Mutational analysis of a nanobody modelled against thioredoxin

The target is a thioredoxin, or one domain of it, from an unclassified Armatimonadota bacterium. The site comprises two helical segments and the neighbouring strands and loops. The binder is a 122-residue nanobody. All structures and binding effects here come from computational prediction, and none has been measured.

Target sequence: MSNPIIQLTTANFKSEVLDNETPILIDFWAPWCGPCRAMKPILAEVAETVAGKARIAQLNVDDEPEIASIFGISSIPTCYLMKGNRALTSFTGVLPPGEVASRILAKVDTV

Starting nanobody: QVQLQESGGGLVQAGGSLRLSCAAAGRTSGIKAVGWFRQAPGKEREFVGTMKWSDGSTYYADSVKGRFIISRDNAKNTVYLQMNSLKPEDTAVYYCAAVVDDSVDVLFEFYWGQGTQVTVSS

Structure prediction before any mutation:
Amino acid sequence: MSNPIIQLTTANFKSEVLDNETPILIDFWAPWCGPCRAMKPILAEVAETVAGKARIAQLNVDDEPEIASIFGISSIPTCYLMKGNRALTSFTGVLPPGEVASRILAKVDTV
Amino acid sequence: QVQLQESGGGLVQAGGSLRLSCAAAGRTSGIKAVGWFRQAPGKEREFVGTMKWSDGSTYYADSVKGRFIISRDNAKNTVYLQMNSLKPEDTAVYYCAAVVDDSVDVLFEFYWGQGTQVTVSS
């Protein structure tokens, strides 16, 4: 079963994140950010590991500064794990795929 | 645990002005940011502008920049959207939204208001 990385925009943010109770990890990134570019292959591996339990997304802060502003993003890469309208956890910087998956799975059953 | 209620919508002629209000009630001490969004008939909800609560800095969509101004009244827990030089394409339901960090269980919660209709006639 595929778990493709979702490209978030201002247009789809509500439907993909706020109106969806399936947990979603959002990677806030930009093309000029060297460490951010390392996150895409990491997230592809994480997406496979958490398939059926969580979704993975990326939001380009240059293209969607409005959403980044609401989240108060001050450094990148930064990831937030959302479930519906609630932000469950976050981290800044690049982490190994196993650590990212572990942080997601630790929160998937939290109510 | 935050309720948002918009008001101030209505019918206005092109070129006119309206001021929308968004009153926040409940546990408002943890507000981190407030934003305005709008949804025109048959379209997806789109961004209008935001204000960061800590320093009052604002950011606007290009389509409203220079015409719309977000402000607040901390004593009333109210955020305003001053809409000037209105155009028929500004016709939409306007929603306020807030990011609130006042929970021990989660980092923050995102809340939407009920919406207020703005209709701009030519």

Residues are numbered sequentially along each chain, not by an antibody scheme. Each mutant is built on and compared with the current lead, initially the starting nanobody.

1. The first mutant has isoleucine in place of Val99 and phenylalanine in place of Leu107, both in CDR3. Val99 grazes target Ile70, while Leu107 lies against target Tyr80 and the Ala87–Ser90 strand, sharing a backbone hydrogen bond with Ala87. Under these mutations, the interface is predicted to weaken. No reliable pose emerges. A rigid ring may fit poorly along the strand, but the two effects cannot be separated.

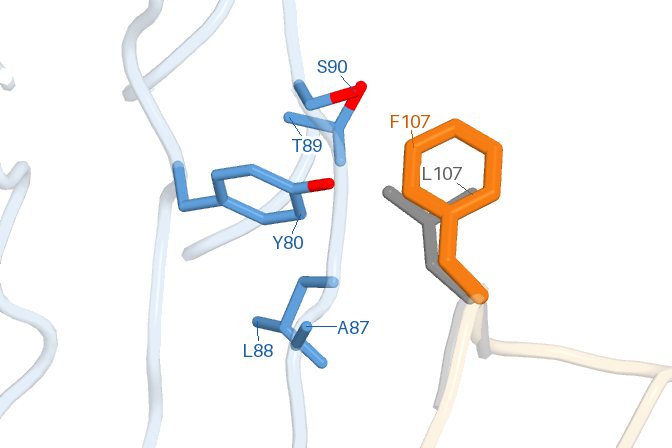
Phenylalanine in place of Leu107 beside target Tyr80 and Ala87–Ser90, with the old side chain gray, the new one orange and target residues blue. The close-ups each come from a single predicted structure, whose polar contacts are dashed; the text counts only contacts that most of the models share.

2. This mutant has tyrosine in place of Phe108, a CDR3 residue that rests against target Phe71, Tyr80, Met82 and Ala87 and pairs its backbone with Ala87. The predicted verdict is strongly destabilizing for binding. The complex cannot be modelled with confidence. The added hydroxyl is probably costly to accommodate in this largely nonpolar pocket.

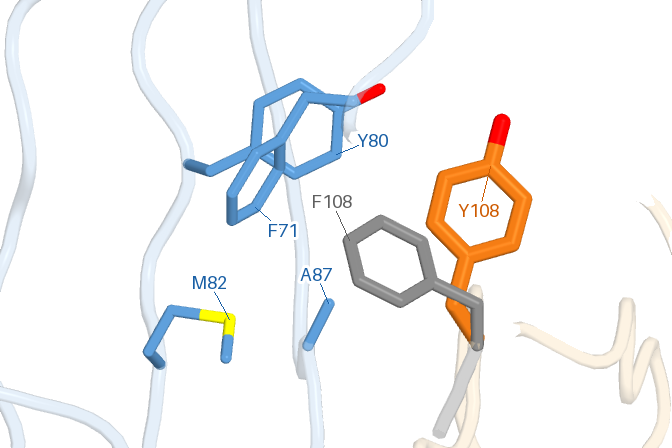
Tyrosine in place of Phe108, with target Phe71, Tyr80, Met82 and Ala87.

3. Serine in place of Asp101, a CDR3 residue with no steady target contact, accompanies proline in place of the strand-pairing Leu107. The combination is predicted to disfavor complex formation. The pose is uncertain. Proline restricts the backbone and lacks an amide hydrogen, so it is the likelier cause.

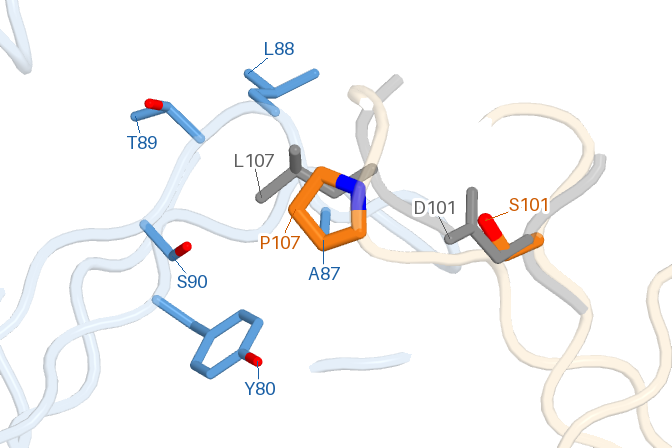
Proline in place of Leu107 and serine in place of Asp101, with target Tyr80 and Ala87–Ser90.

4. This mutant carries tyrosine in place of Ala33, asparagine in place of Leu107 and threonine in place of Phe110. Ala33, in CDR1, has no steady contact, and Leu107 lines the target strand. Phe110, in CDR3, touches target Leu18, Ile70 and Asn85 and hydrogen-bonds to Asn85 through its backbone. Binding is expected to weaken greatly. No dependable pose is found, plausibly because hydrophobic contacts give way to smaller, polar groups.

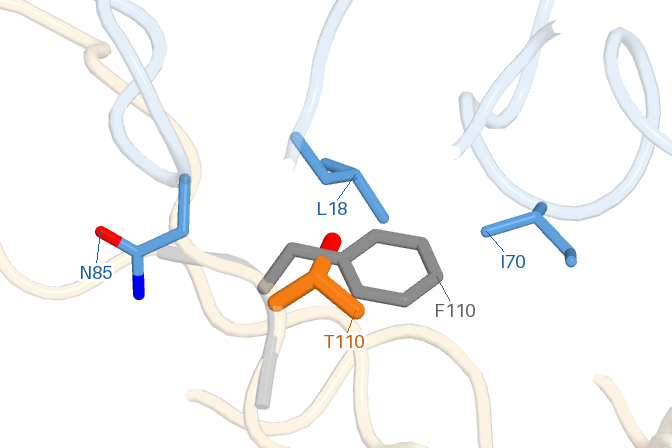
Threonine in place of Phe110, overlaid on the earlier pose, with target Leu18, Ile70 and Asn85.

5. Glutamine in place of Tyr59 is combined with tyrosine in place of Leu107 and glutamine in place of Phe110. Tyr59, in CDR2, covers target Pro65 and Glu66, while the other two contact the strand and the Leu18–Ile70 patch, respectively. Grafting these onto the current lead greatly loosens its predicted grip. The placement is unresolved, and added polarity at any of these contacts could be responsible.

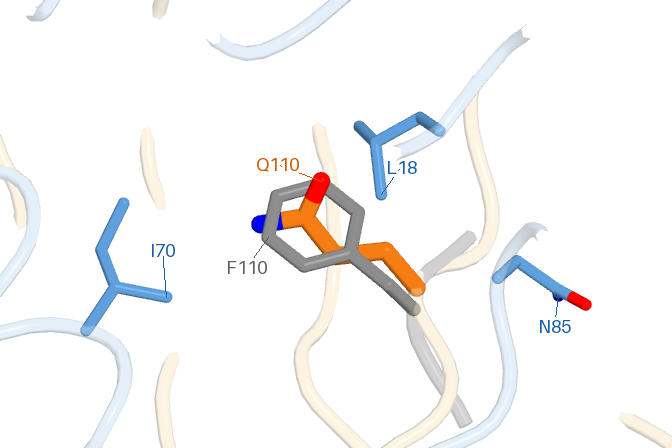
Glutamine in place of Phe110, overlaid on the earlier pose, with target Leu18, Ile70 and Asn85.

6. The only mutation is isoleucine in place of Phe110, whose ring meets target Leu18, Ile70 and Asn85. The computed call is no appreciable difference. Isoleucine keeps Leu18 and the hydrogen bonds to Asn85, but trades the other packing for target Phe13 and Phe71. Binder Phe37 gains target Thr10, and binder Phe108 loses Met82. These exchanges apparently balance, suggesting that position 110 need not be aromatic. The mutation is not retained.

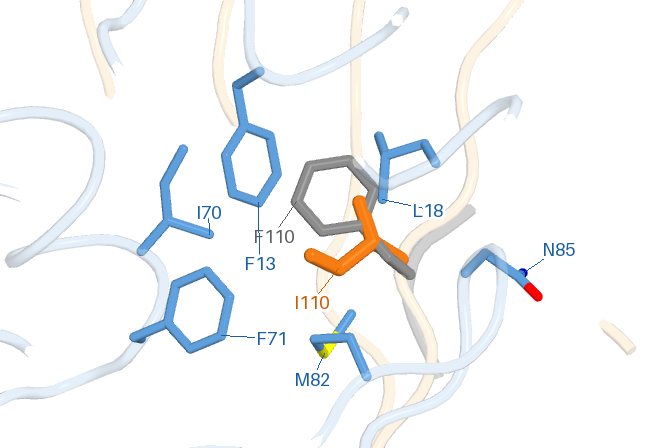
Isoleucine in place of Phe110, with target Phe13, Leu18, Ile70, Phe71, Met82 and Asn85.

7. This mutant has phenylalanine in place of Tyr59, threonine in place of Val99 and glutamine in place of Phe110. The original residues all touch the target's Pro65–Phe71 helix, Val99 only lightly. Under these mutations, the modelled interface becomes weaker. There is no trustworthy pose. Glutamine at 110 is again a suspect, though it is never tested alone.

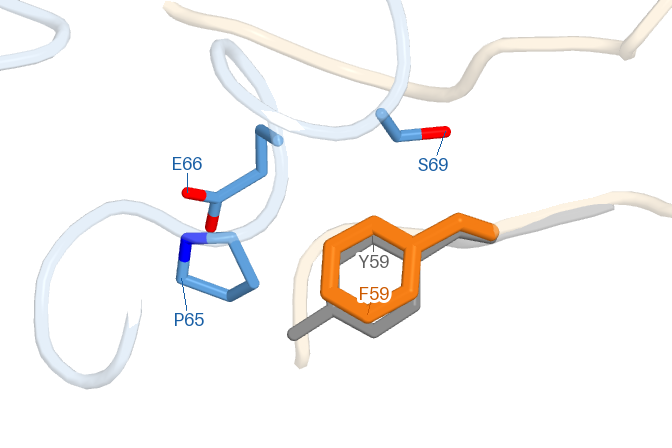
Phenylalanine in place of Tyr59, overlaid on the earlier pose, with target Pro65, Glu66 and Ser69.

8. Phenylalanine in place of Tyr111 removes a hydroxyl from a CDR3 residue that only brushes target Asn85. The predicted verdict is neutral for binding. The new ring makes the same marginal contact, so the hydroxyl probably contributes little. The starting nanobody remains the current lead.

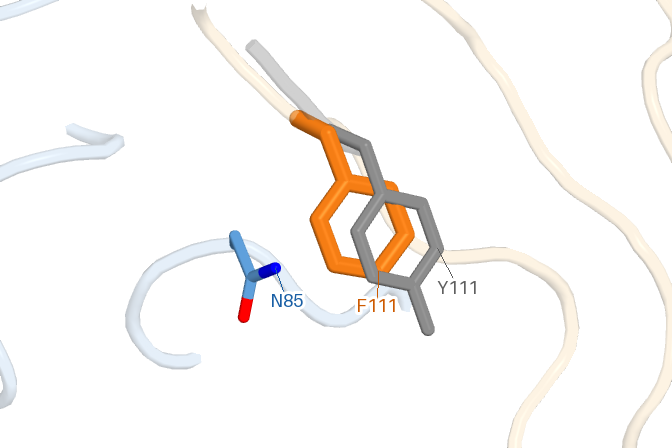
Phenylalanine in place of Tyr111, with target Asn85.

9. Alanine in place of Thr50, isoleucine in place of Tyr59 and asparagine in place of Leu107 are introduced together. Thr50, in CDR2, abuts target Ile70, Tyr59 covers Pro65 and Glu66, and Leu107 follows the strand. The set is predicted to disfavor complex formation strongly. No convincing pose results, perhaps because packing is reduced on both helix and strand.

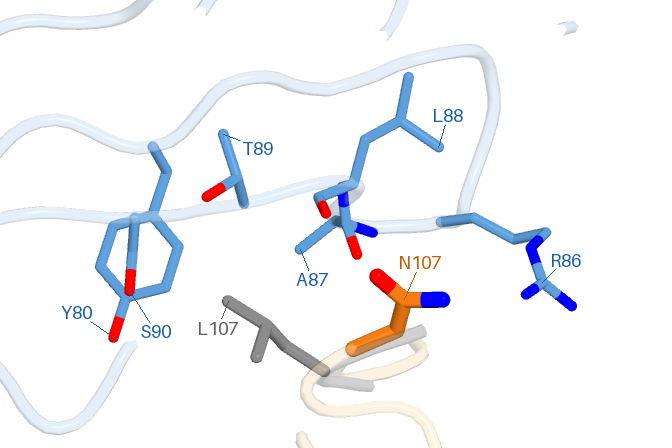
Asparagine in place of Leu107, with target Tyr80 and Arg86–Ser90.

10. This mutant has isoleucine in place of Phe108, the residue seated among target Phe71, Tyr80, Met82 and Ala87. Binding is expected to weaken. The pose is again uncertain. Hydrophobicity alone seems insufficient here, as a shorter, branched side chain probably cannot fill the space of a flat ring.

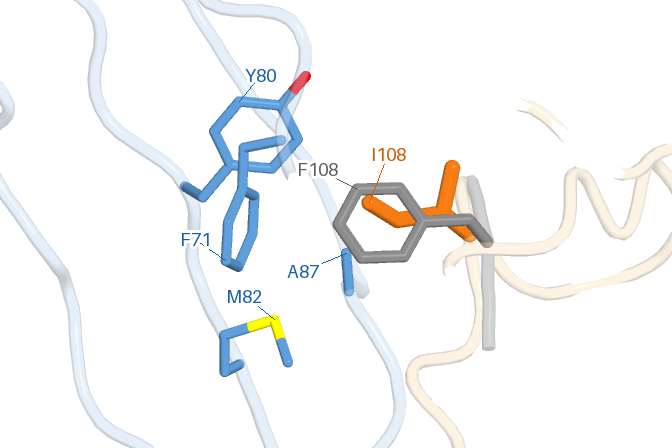
Isoleucine in place of Phe108, with target Phe71, Tyr80, Met82 and Ala87.

11. Arginine in place of Lys32 is paired with threonine in place of Glu109. Lys32, in CDR1, has no steady contact, and Glu109, in CDR3, lies against target Arg86. Grafting both onto the current lead improves its predicted grip, and this mutant becomes the current lead. Arg32 just reaches target Phe71 and Tyr80, while Thr109 contacts Asn85 instead of Arg86. Arginine's reach and threonine's preference for extended backbones may both help, but neither is isolated.

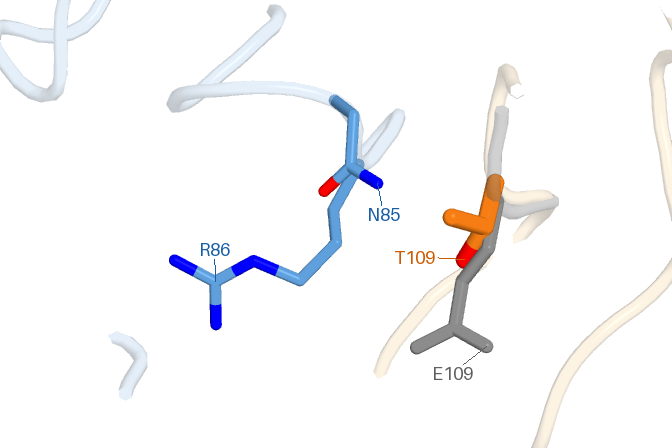
Threonine in place of Glu109, with target Asn85 and Arg86.

12. This mutant has proline in place of Thr109 and leucine in place of Phe110. Thr109 touches target Asn85, and Phe110 hydrogen-bonds to that residue while packing against Leu18 and Ile70. The computed call is much worse. No reliable pose is obtained. Because isoleucine is tolerated at 110, proline is the more probable cause, perhaps distorting the backbone between its bonds to target Ala87 and Asn85.

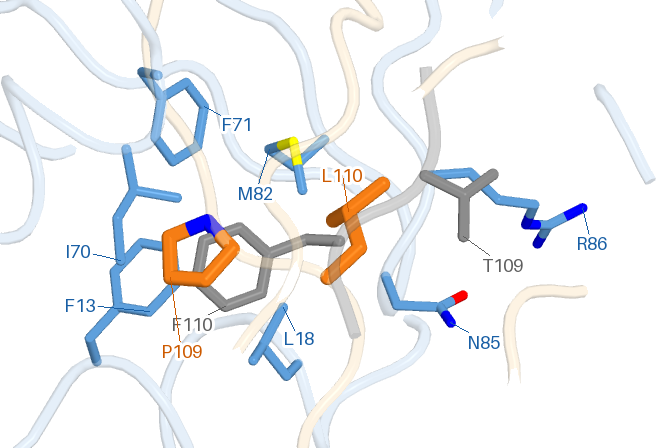
Proline in place of Thr109 and leucine in place of Phe110, overlaid on the earlier pose, with target residues including Leu18, Ile70, Asn85 and Arg86.

13. Glutamine in place of Lys52 is combined with isoleucine in place of Leu107 and tryptophan in place of Phe110. Lys52, in CDR2, has no steady contact, Leu107 runs along target Ala87–Ser90, and Phe110 covers Leu18 and Ile70. Under these mutations, the interface is predicted to strengthen, and all three are carried forward. Gln52 hydrogen-bonds to target Ser69, including its backbone. Ile107 keeps the Ala87 pairing but loses Ser90. Trp110 preserves the earlier contacts and adds packing against target Phe13, Phe71 and Asn85. The broader ring and new hydrogen bonds are plausible contributors, although their shares are unknown.

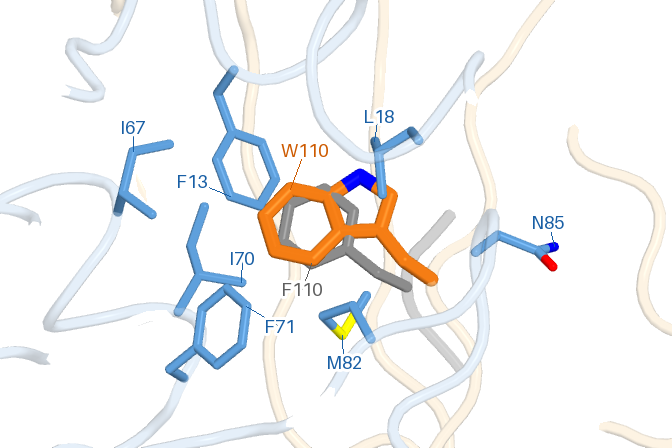
Tryptophan in place of Phe110, with target Phe13, Leu18, Ile67, Ile70, Phe71, Met82 and Asn85.

14. This mutant has valine in place of Arg32, which skims target Phe71 and Tyr80, and leucine in place of Thr50, which abuts Ile70. The predicted verdict is strongly destabilizing for binding. Val32 makes no steady contact, while Leu50 still touches Ile70. Binder Ile107 gains target Tyr80 and Ser90, but binder Ala33, Phe37 and Trp110 lose Ile70, Ile67 and Phe71, respectively. Bulk at 50 may displace the helix, or the loss of arginine may matter.

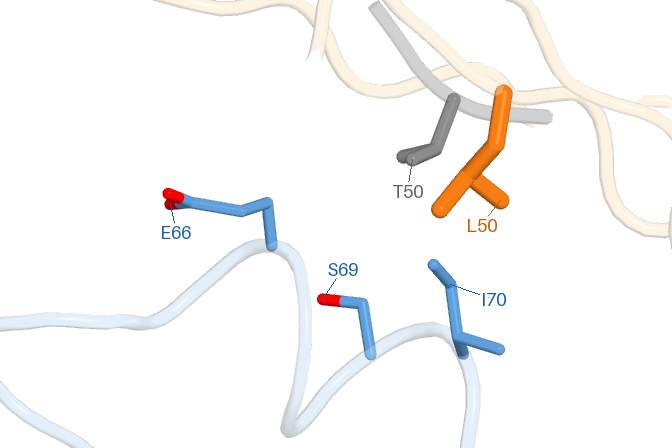
Leucine in place of Thr50, with target Glu66, Ser69 and Ile70.

15. The single mutation is leucine in place of Val99, which now packs against target Ile70. It is predicted to favor complex formation strongly, and the mutant becomes the current lead. Leu99 also packs against Ile70, so the contact changes lie elsewhere. Binder Arg32 hydrogen-bonds to target Tyr80, Gln52 bonds to the Ile70 backbone, and Thr50 meets Ser69. Binder Ala33, Phe37 and Glu44 lose target Ile70, Ile67 and Ala11, respectively. The longer side chain may reseat the helix in a way that suits these hydrogen bonds.

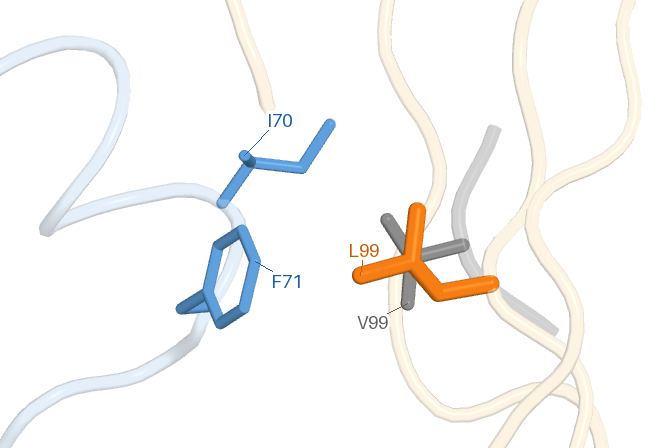
Leucine in place of Val99, with target Ile70 and Phe71.

16. Tyrosine in place of Phe108 is tested on this background, where the ring still contacts target Phe71, Tyr80, Met82 and Ala87. Binding is expected to weaken greatly. Tyr108 keeps the Ala87 backbone bond but loses Met82. Binder Arg32 also loses its bond to target Tyr80, and binder Trp112 leaves Lys14. As in mutant 2, the pocket appears to accommodate a hydroxyl poorly.

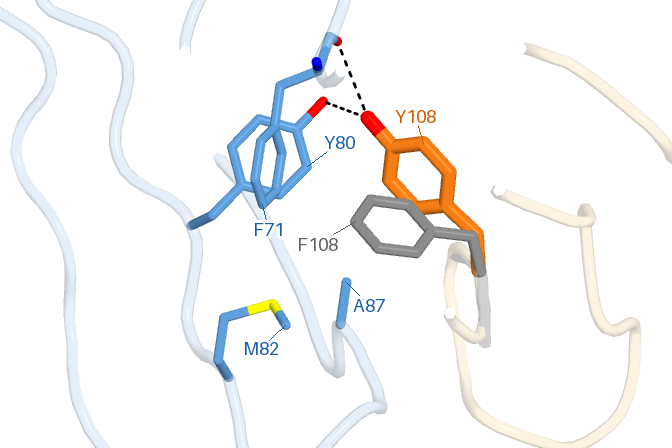
Tyrosine in place of Phe108, with target Phe71, Tyr80, Met82 and Ala87.

The best design is mutant 15, which carries Arg32, Gln52, Leu99, Ile107, Thr109 and Trp110. Its interface is modelled with confidence, and its predicted binding is far better than that of the starting nanobody.

Final nanobody: QVQLQESGGGLVQAGGSLRLSCAAAGRTSGIRAVGWFRQAPGKEREFVGTMQWSDGSTYYADSVKGRFIISRDNAKNTVYLQMNSLKPEDTAVYYCAALVDDSVDVIFTWYWGQGTQVTVSS

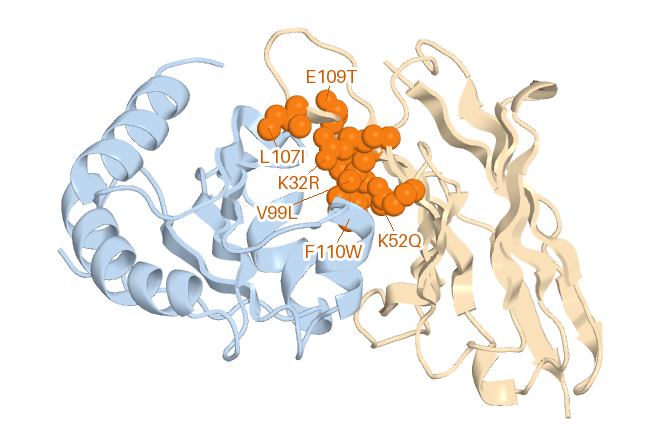
The final complex, with the target pale blue, the binder pale orange and side chains that differ from the start as orange spheres.

The predictions favor a CDR3 that pairs its backbone with target Ala87 and Asn85 and packs hydrophobic side chains alongside. The best-supported choices, each tested alone, are phenylalanine at binder position 108, in the target's Phe71–Tyr80–Met82 pocket, and leucine at 99, against target Ile70. Position 110 appears to suit a sizeable hydrophobic residue near target Leu18, and 107 suits leucine or isoleucine along the strand. Arg32 and Gln52 add hydrogen bonds to the target, although both arrive with other mutations. Binder Thr50, Tyr59, Phe37, Phe47 and Trp112 help cover the target helices.

The predictions argue against tyrosine or isoleucine at 108. On the weaker evidence of combined mutants, they also disfavor proline at 107 or 109, aromatic or polar residues at 107, threonine or glutamine at 110, and alanine or leucine at 50.